The target is an RNA 2',3'-cyclic phosphodiesterase from Bacillaceae.

Target sequence: MTMTHFFIGISLEEAIAKSIYDQTSLLREEKQFKSWVHPLDYHLTLAFLGHPSSEDQLNQVKKDLERNLASYHSFDLQITEFQTFGRPQSPRIFWLGIEESEKLAELRSEVYQICQDAGFKLDERPFAPHITVARKWISEKDFLKQLIPSPEKLSFKVTAVDLFESKLDEVPKYHSIHNVMLR

Starting minibinder: MMTLEEIKEEFEKRNKAILEKYDVDGFGQPSEEATEDEKQQFLEEYNELMTDIFELIDEVLEVLGISADDFPDGEMSAKDYVEDALKKANQ

Co-folded model of the target and the binder:
């Protein structure tokens, strides 16, 4: 049995998710990534929590998100281009970038602080906002940059922050267990 | 072949060096004074570190017969990945 994980993130509306999904249709037909993220699972992670030490730890985060994010307003994000992480010829992650946003950085900083204050030992990696679409290149052929779809200009509105639980035996696998609407 | 503990130590050493080099704050952001070139260099060095560490962990897990498919993709830090691997190795 796989242990479940929790994270704080931003989901995408279905129209945007469908547009992203359609952009990858030709590449998906070749089945050269080990897994493709289901469109209903596309998200931007703000903080990865892993396994909480107790339900009280999660409840503290829920309460502080409600209280501290109540004054935050909705804002737009611009999706940039497809990129890779890992070895260029055999990427580990295939993802979409997000244009720099002060509002996103401020929101993430607040979420990060809330989670640290609740006792989570958070990732020390620099915040690199992104939307993962596929994982682990498995083809014997090298990944080539010409395989990258031409990006469409996509913008989406951040209207809520969610606490997600990963249920790895389900599709879609990320389930919101707490939602905080922004103004 | 490095042990998982040795990989964890290697990550911590290189991670600290990179964070200090680029004056990264406690929220994972480079200094506001950083140029775009410095931000790009930081991302490149950090991505190289993460890739190296993930590959080392994957090699150990393969030798141990532990499935790497159970790890959350792309969202897990190298620290988390090593810690989950150690937990699975002790099961």
């Amino acid at each position: 049995m796989t242990m479940t994980h929790f994270f704080i993130g931003i989901s995408l509306e279905e129209a945007i998710a469908k547009s992203i999904y359609d952009q990858t249709s030709l590449l998906r037909e070749e089945k050269q990534f080990k897994s493709w993220v289901h469109p209903l699972d596309y998200h931007l992670t703000l903080a990865f929590l892993g396994h909480p030490s107790s339900e009280d730890q999660l409840n503290q985060v829920k309460k502080d998100l409600e209280r501290n994010l109540a004054s935050y307003h909705s804002f737009d994000l611009q999706i940039t281009e497809f990129q890779t992480f890992g070895r260029p010829q055999s990427p580990r992650i295939f993802w979409l970038g997000i244009e720099e946003s002060e509002k996103l950085a401020e929101l993430r900083s607040e979420v990060y602080q809330i989670c640290q204050d609740a006792g989570f030992k958070l990732d020390e990696r620099p915040f690199a906002p992104h939307i993962t679409v596929a994982r682990k290149w498995i083809s014997e052929k090298d990944f080539l940059k010409q395989l990258i779809p031409s990006p469409e200009k996509l913008s989406f509105k951040v209207t809520a922050v969610d606490l997600f639980e990963s249920k790895l035996d389900e599709v879609p696998k990320y389930h919101s267990i707490h939602n905080v609407m922004l103004r | 072949m490095m042990t998982l503990e040795e990989i964890k130590e290697e990550f911590e050493k290189r991670n600290k060096a990179i964070l200090e080099k680029y004056d990264v704050d406690g929220f994972g952001q480079p200094s506001e004074e950083a140029t775009e070139d410095e931000k790009q260099q930081f991302l490149e060095e950090y991505n190289e570190l993460m890739t190296d560490i993930f590959e080392l962990i994957d090699e150990v897990l393969e030798v141990l017969g532990i499935s790497a498919d159970d790890f959350p993709d792309g969202e897990m830090s190298a620290k988390d990945y090593v810690e989950d691997a150690l937990k699975k190795a002790n099961q």

Every structure and outcome here is a computed prediction, not a laboratory measurement.

We begin with G28D+F54Y in the binder, where loop residue G28 grazes target E124 through F127 and F54, on helix 2, rests against target F85 and R92. If the binder takes on these changes, its predicted engagement is about the same, so we keep the starting design as the parent. Y54 retains both partners and D28 skims target P126, suggesting that another aromatic ring can serve at 54.

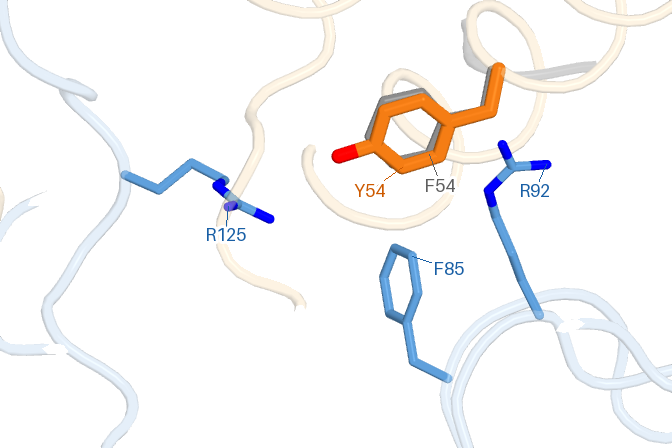
F54Y, with the old side chain gray, the new one orange, and target F85, R92 and R125 blue. Here and below, any dashes link polar atoms that lie close in one sampled model; the description keeps to bonds found in a majority of the models.

K39E+E55K reverses two charges on helix 2, where K39 has no lasting target contact and E55 forms a salt bridge with target R87. With this pair included, the binder is predicted to fall far short of the parent. No reliable pose emerges, so repulsion between K55 and that arginine is only a plausible guess.

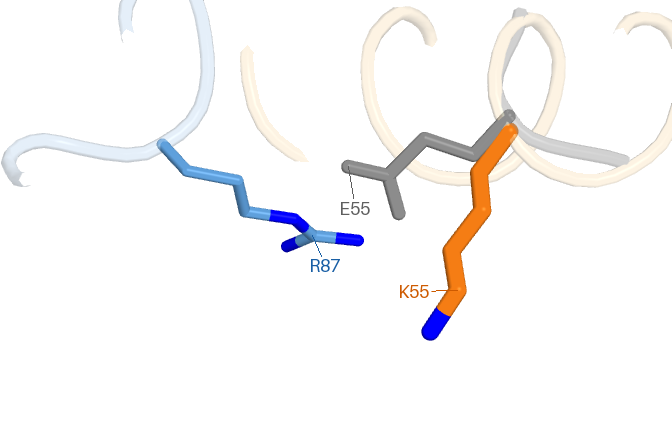
E55K beside target R87, with the variant laid onto the parent's pose.

P72E+E75D alters the loop before helix 3, where P72 lies against target H5 and F48, and E75 against that same F48. Honestly, this variant looks like a large improvement in the prediction, and it becomes the parent. The pose shifts: E72 forms salt bridges with target R92 and K136, while D75 hydrogen-bonds to target T45 and H130. Binder D73 also picks up target H5, and binder L19 meets target E124. Probably one acid complements a basic patch while the shorter one fits a polar site, but we cannot divide the credit.

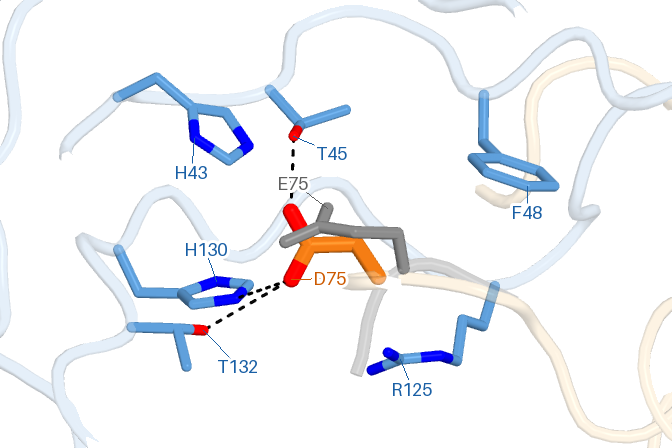
E75D among target H43, T45, F48, R125, H130 and T132.

Now take L19R+D58E. L19, on helix 1, touches target E124, and D58, on helix 2, pairs with target R92. The computed verdict is strongly affinity-reducing. Yet R19 adds a salt bridge to target E124, and E58 reaches both target R92 and K136. These contacts do not explain the loss.

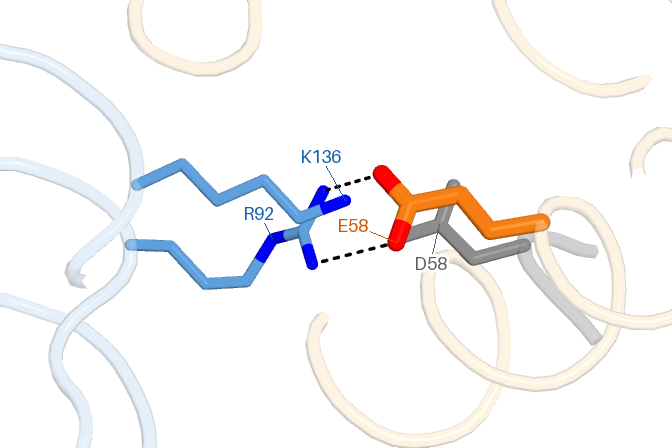
D58E with target R92 and K136.

L19H+G74W replaces the same leucine and a loop glycine that brushes target R135 and Y174. Here the model expects binding to fall sharply. H19 still touches target E124, and W74 settles against target F85, R92 and I93, but binder E72 loses its bridge to target R92. The bulky ring may disrupt the loop's arrangement, though H19 could contribute.

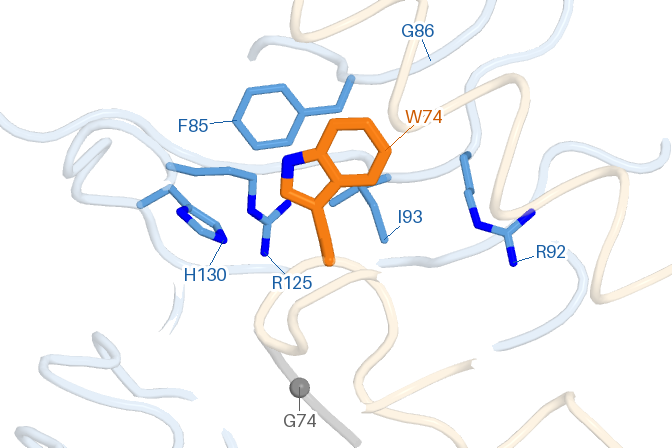
G74W near target F85, G86, R92, I93, R125 and H130, with the parent laid onto the new pose.

In G28L+F54I, the old glycine skims target E124 through P126, and the old phenylalanine contacts target F85 and R92. If the binder adopts both, its predicted engagement is severely impaired. There is no dependable pose to inspect. Leucine may crowd the loop, or branched isoleucine may substitute poorly for a flat ring.

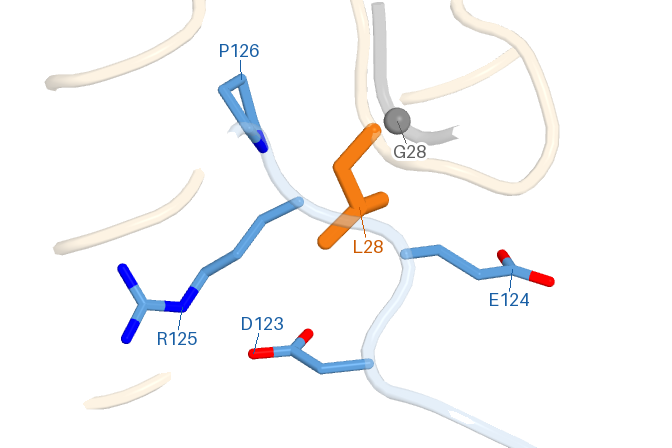
G28L near target D123, E124, R125 and P126, with the variant laid onto the parent's pose.

D69W+K79E changes a loop aspartate paired with target K34 and a helix 3 lysine that just reaches target K121. As long as both are included, the binder is expected to underperform the parent badly. W69 lies against target K34 and S35, and E79 bridges to target K121, but binder D73 and D75 lose hydrogen bonds to target H5 and H130, respectively. The new charge pair apparently cannot compensate for a disturbed loop.

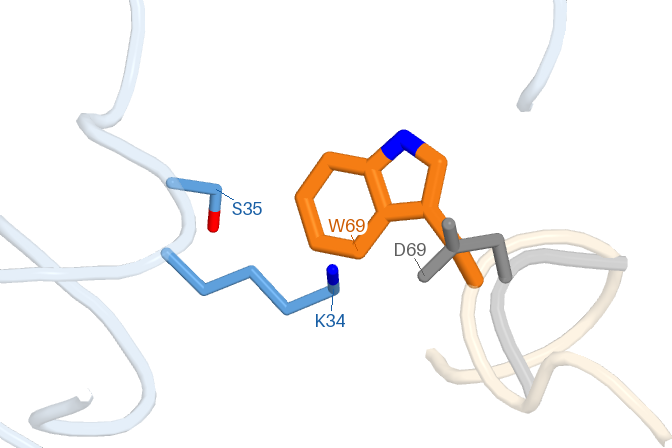
D69W beside target K34 and S35.

Consider G26E+D84T. Loop residue G26 grazes target Y112 and Q116, while D84, on helix 3, hydrogen-bonds to target H5 and H51. Frankly, the prediction looks like a step backward. E26 finds no stable partner, T84 only brushes target M3 and H5, and those same two loop hydrogen bonds disappear. Losing the carboxylate at 84 is a plausible cause.

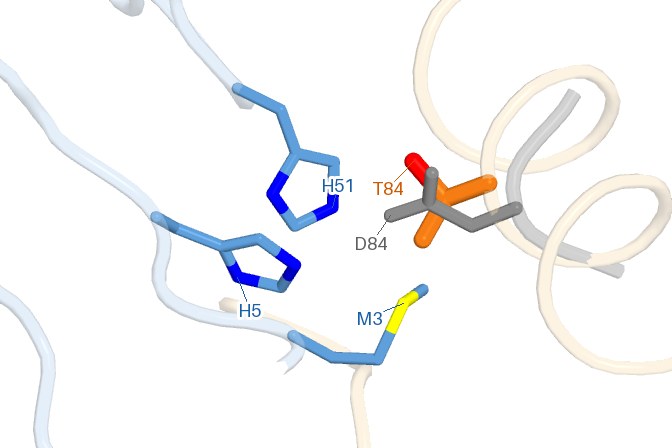
D84T with target M3, H5 and H51.

F27K+Q29N changes the loop after helix 1, where F27 leans on target Y112 and Q113 and Q29 skims target P126. The predicted classification is affinity-enhancing, and this becomes the parent. K27 retains that packing and adds hydrogen bonds to target S109 and Q113, plus one from its backbone to target R108. Lysine seems suited here because it combines a hydrocarbon stem with a polar tip. N29 makes no lasting contact, although its contribution is not isolated.

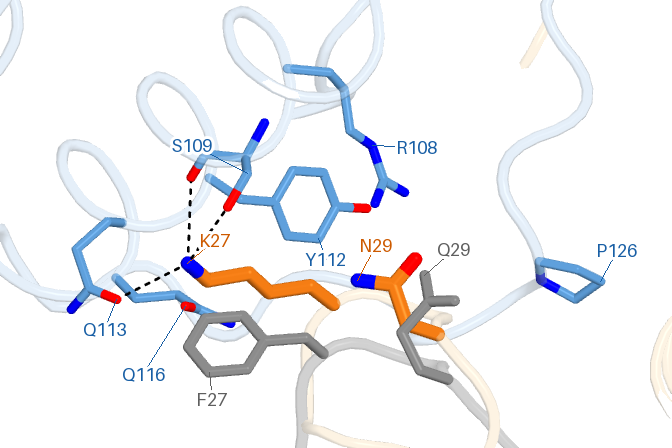
F27K+Q29N with target R108, S109, Y112, Q113, Q116 and P126.

E55W+D75E replaces a glutamate paired with target R87 and an aspartate hydrogen-bonded to target T45. For this variant, the model expects binding to fall. W55 still touches the arginine, but the salt bridges to it from binder positions 52 and 55 vanish. E75 contacts target H43, T45 and F48 without the hydrogen bond to T45. Packing alone seems a poor replacement for these polar interactions.

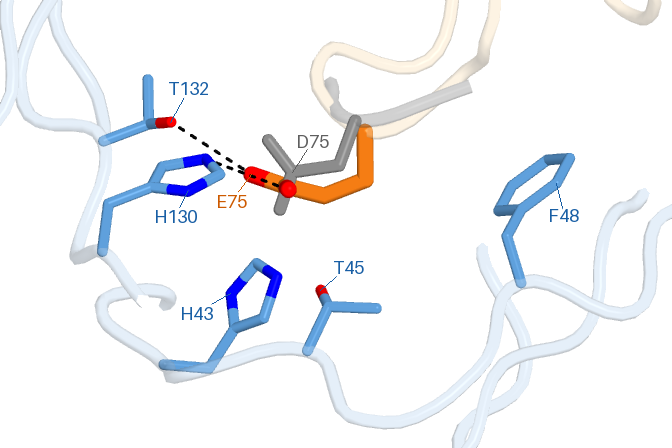
D75E among target H43, T45, F48, H130 and T132.

D58Q+D84Y removes two acids, the first bridging to target R92 and the second bonding to target H5 and H51. If the binder takes these on, its modelled engagement weakens. Q58 merely grazes target K136, Y84 rests only on target M3, and binder M50 and F54 lose target F85. The acids may help hold the neighboring packing in place.

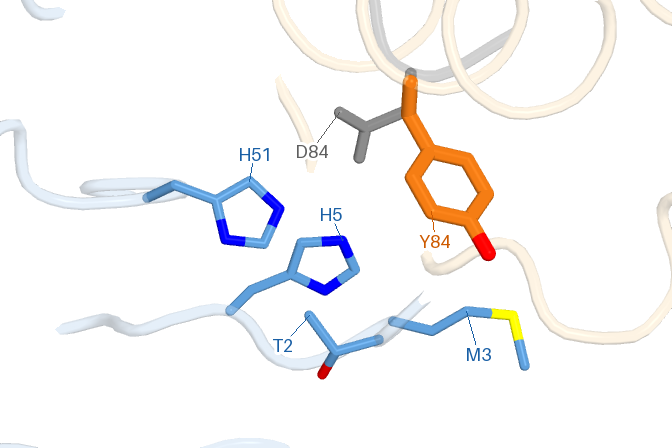
D84Y near target T2, M3, H5 and H51.

With L19K+K27M, we replace the leucine against target E124 and the lysine bonded to target R108, S109 and Q113. Carrying both, the binder is predicted to trail the parent by a wide margin. K19 gains a salt bridge to target E124, while M27 touches target S109 and Y112 without hydrogen bonds. The missing polar tip may matter, but every variant replacing L19 has also fared badly.

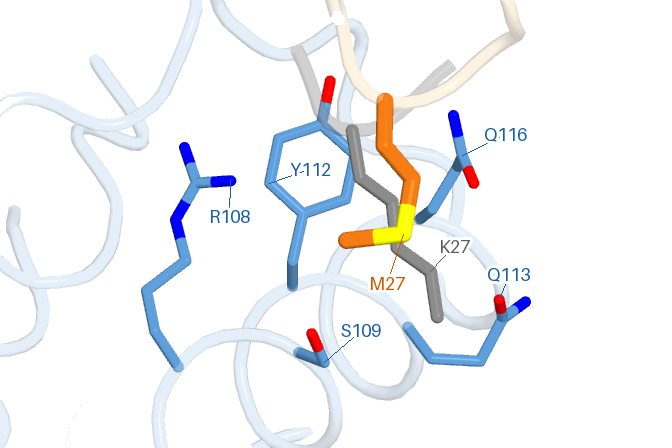
K27M with target R108, S109, Y112, Q113 and Q116.

K27F+D73E changes that same lysine along with D73, which lies against target H5, F48 and L168 and hydrogen-bonds to target S166 and Y174. Honestly, the prediction looks like a big step backward. F27 offers only packing, on target Y112 and Q113. E73 turns to target R92, K136 and R135, while binder E72 bonds to target H5. Both the lost bonds at 27 and the rearranged acidic loop could be costly.

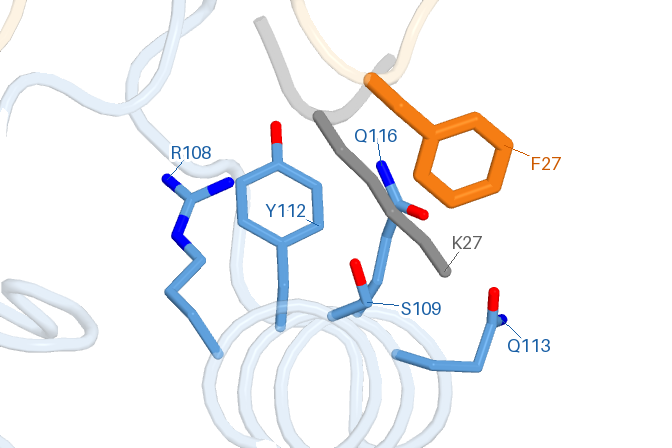
K27F with target R108, S109, Y112, Q113 and Q116.

F42W+T51P alters helix 2, where F42 meets target P126 and T51 meets target G86 and R87. The computed classification is strongly affinity-reducing. Both new residues keep those partners, but binder L19, G26 and K27 lose contacts with target E124, Q116 and R108, respectively. Proline may distort the helix, or the larger ring may displace its surroundings.

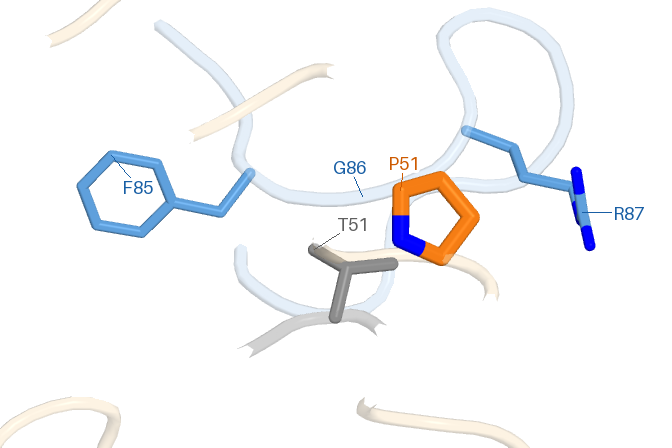
T51P beside target F85, G86 and R87.

In E55K+F71L, the old glutamate pairs with target R87, and the old loop phenylalanine touches target M3. The model expects binding to drop steeply. K55 puts positive charge beside that arginine, and L71 only brushes target H5 and L168. Repulsion would fit both variants containing E55K, although neither tests it alone.

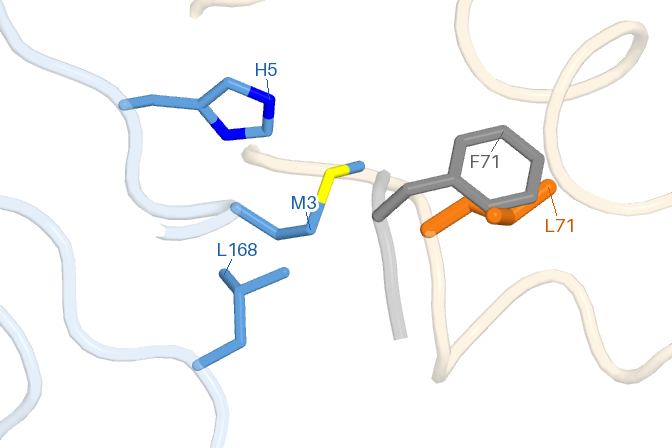
F71L near target M3, H5 and L168.

The best design overall carries F27K+Q29N+P72E+E75D. It is predicted to bind far better than the start, with a confidently modelled interface.

Final sequence: MMTLEEIKEEFEKRNKAILEKYDVDGKGNPSEEATEDEKQQFLEEYNELMTDIFELIDEVLEVLGISADDFEDGDMSAKDYVEDALKKANQ

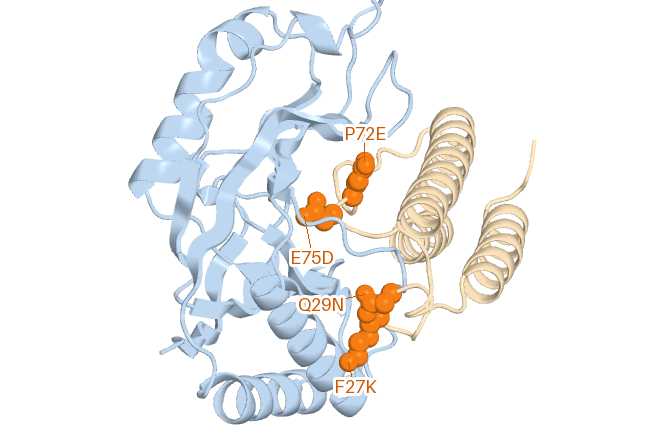
The final complex, with the target pale blue, the binder pale orange, and side chains that differ from the start as orange spheres.

So what does this target want? With the caution that changes always come in pairs here, the predictions favor binder acids facing its basic residues: D52 and E55 at target R87, D58 at target R92, E72 at target R92 and K136, and D69 at target K34. They favor short, hydrogen-bonding aspartates at binder positions 73, 75 and 84, and a lysine at 27 that both packs and bonds. For nonpolar contact, they favor keeping binder L19, M50 and an aromatic ring at 54.

They argue against positive charge at binder position 55, proline within helix 2, bulky rings at 69 or 74, and new salt bridges that come at the expense of existing hydrogen bonds.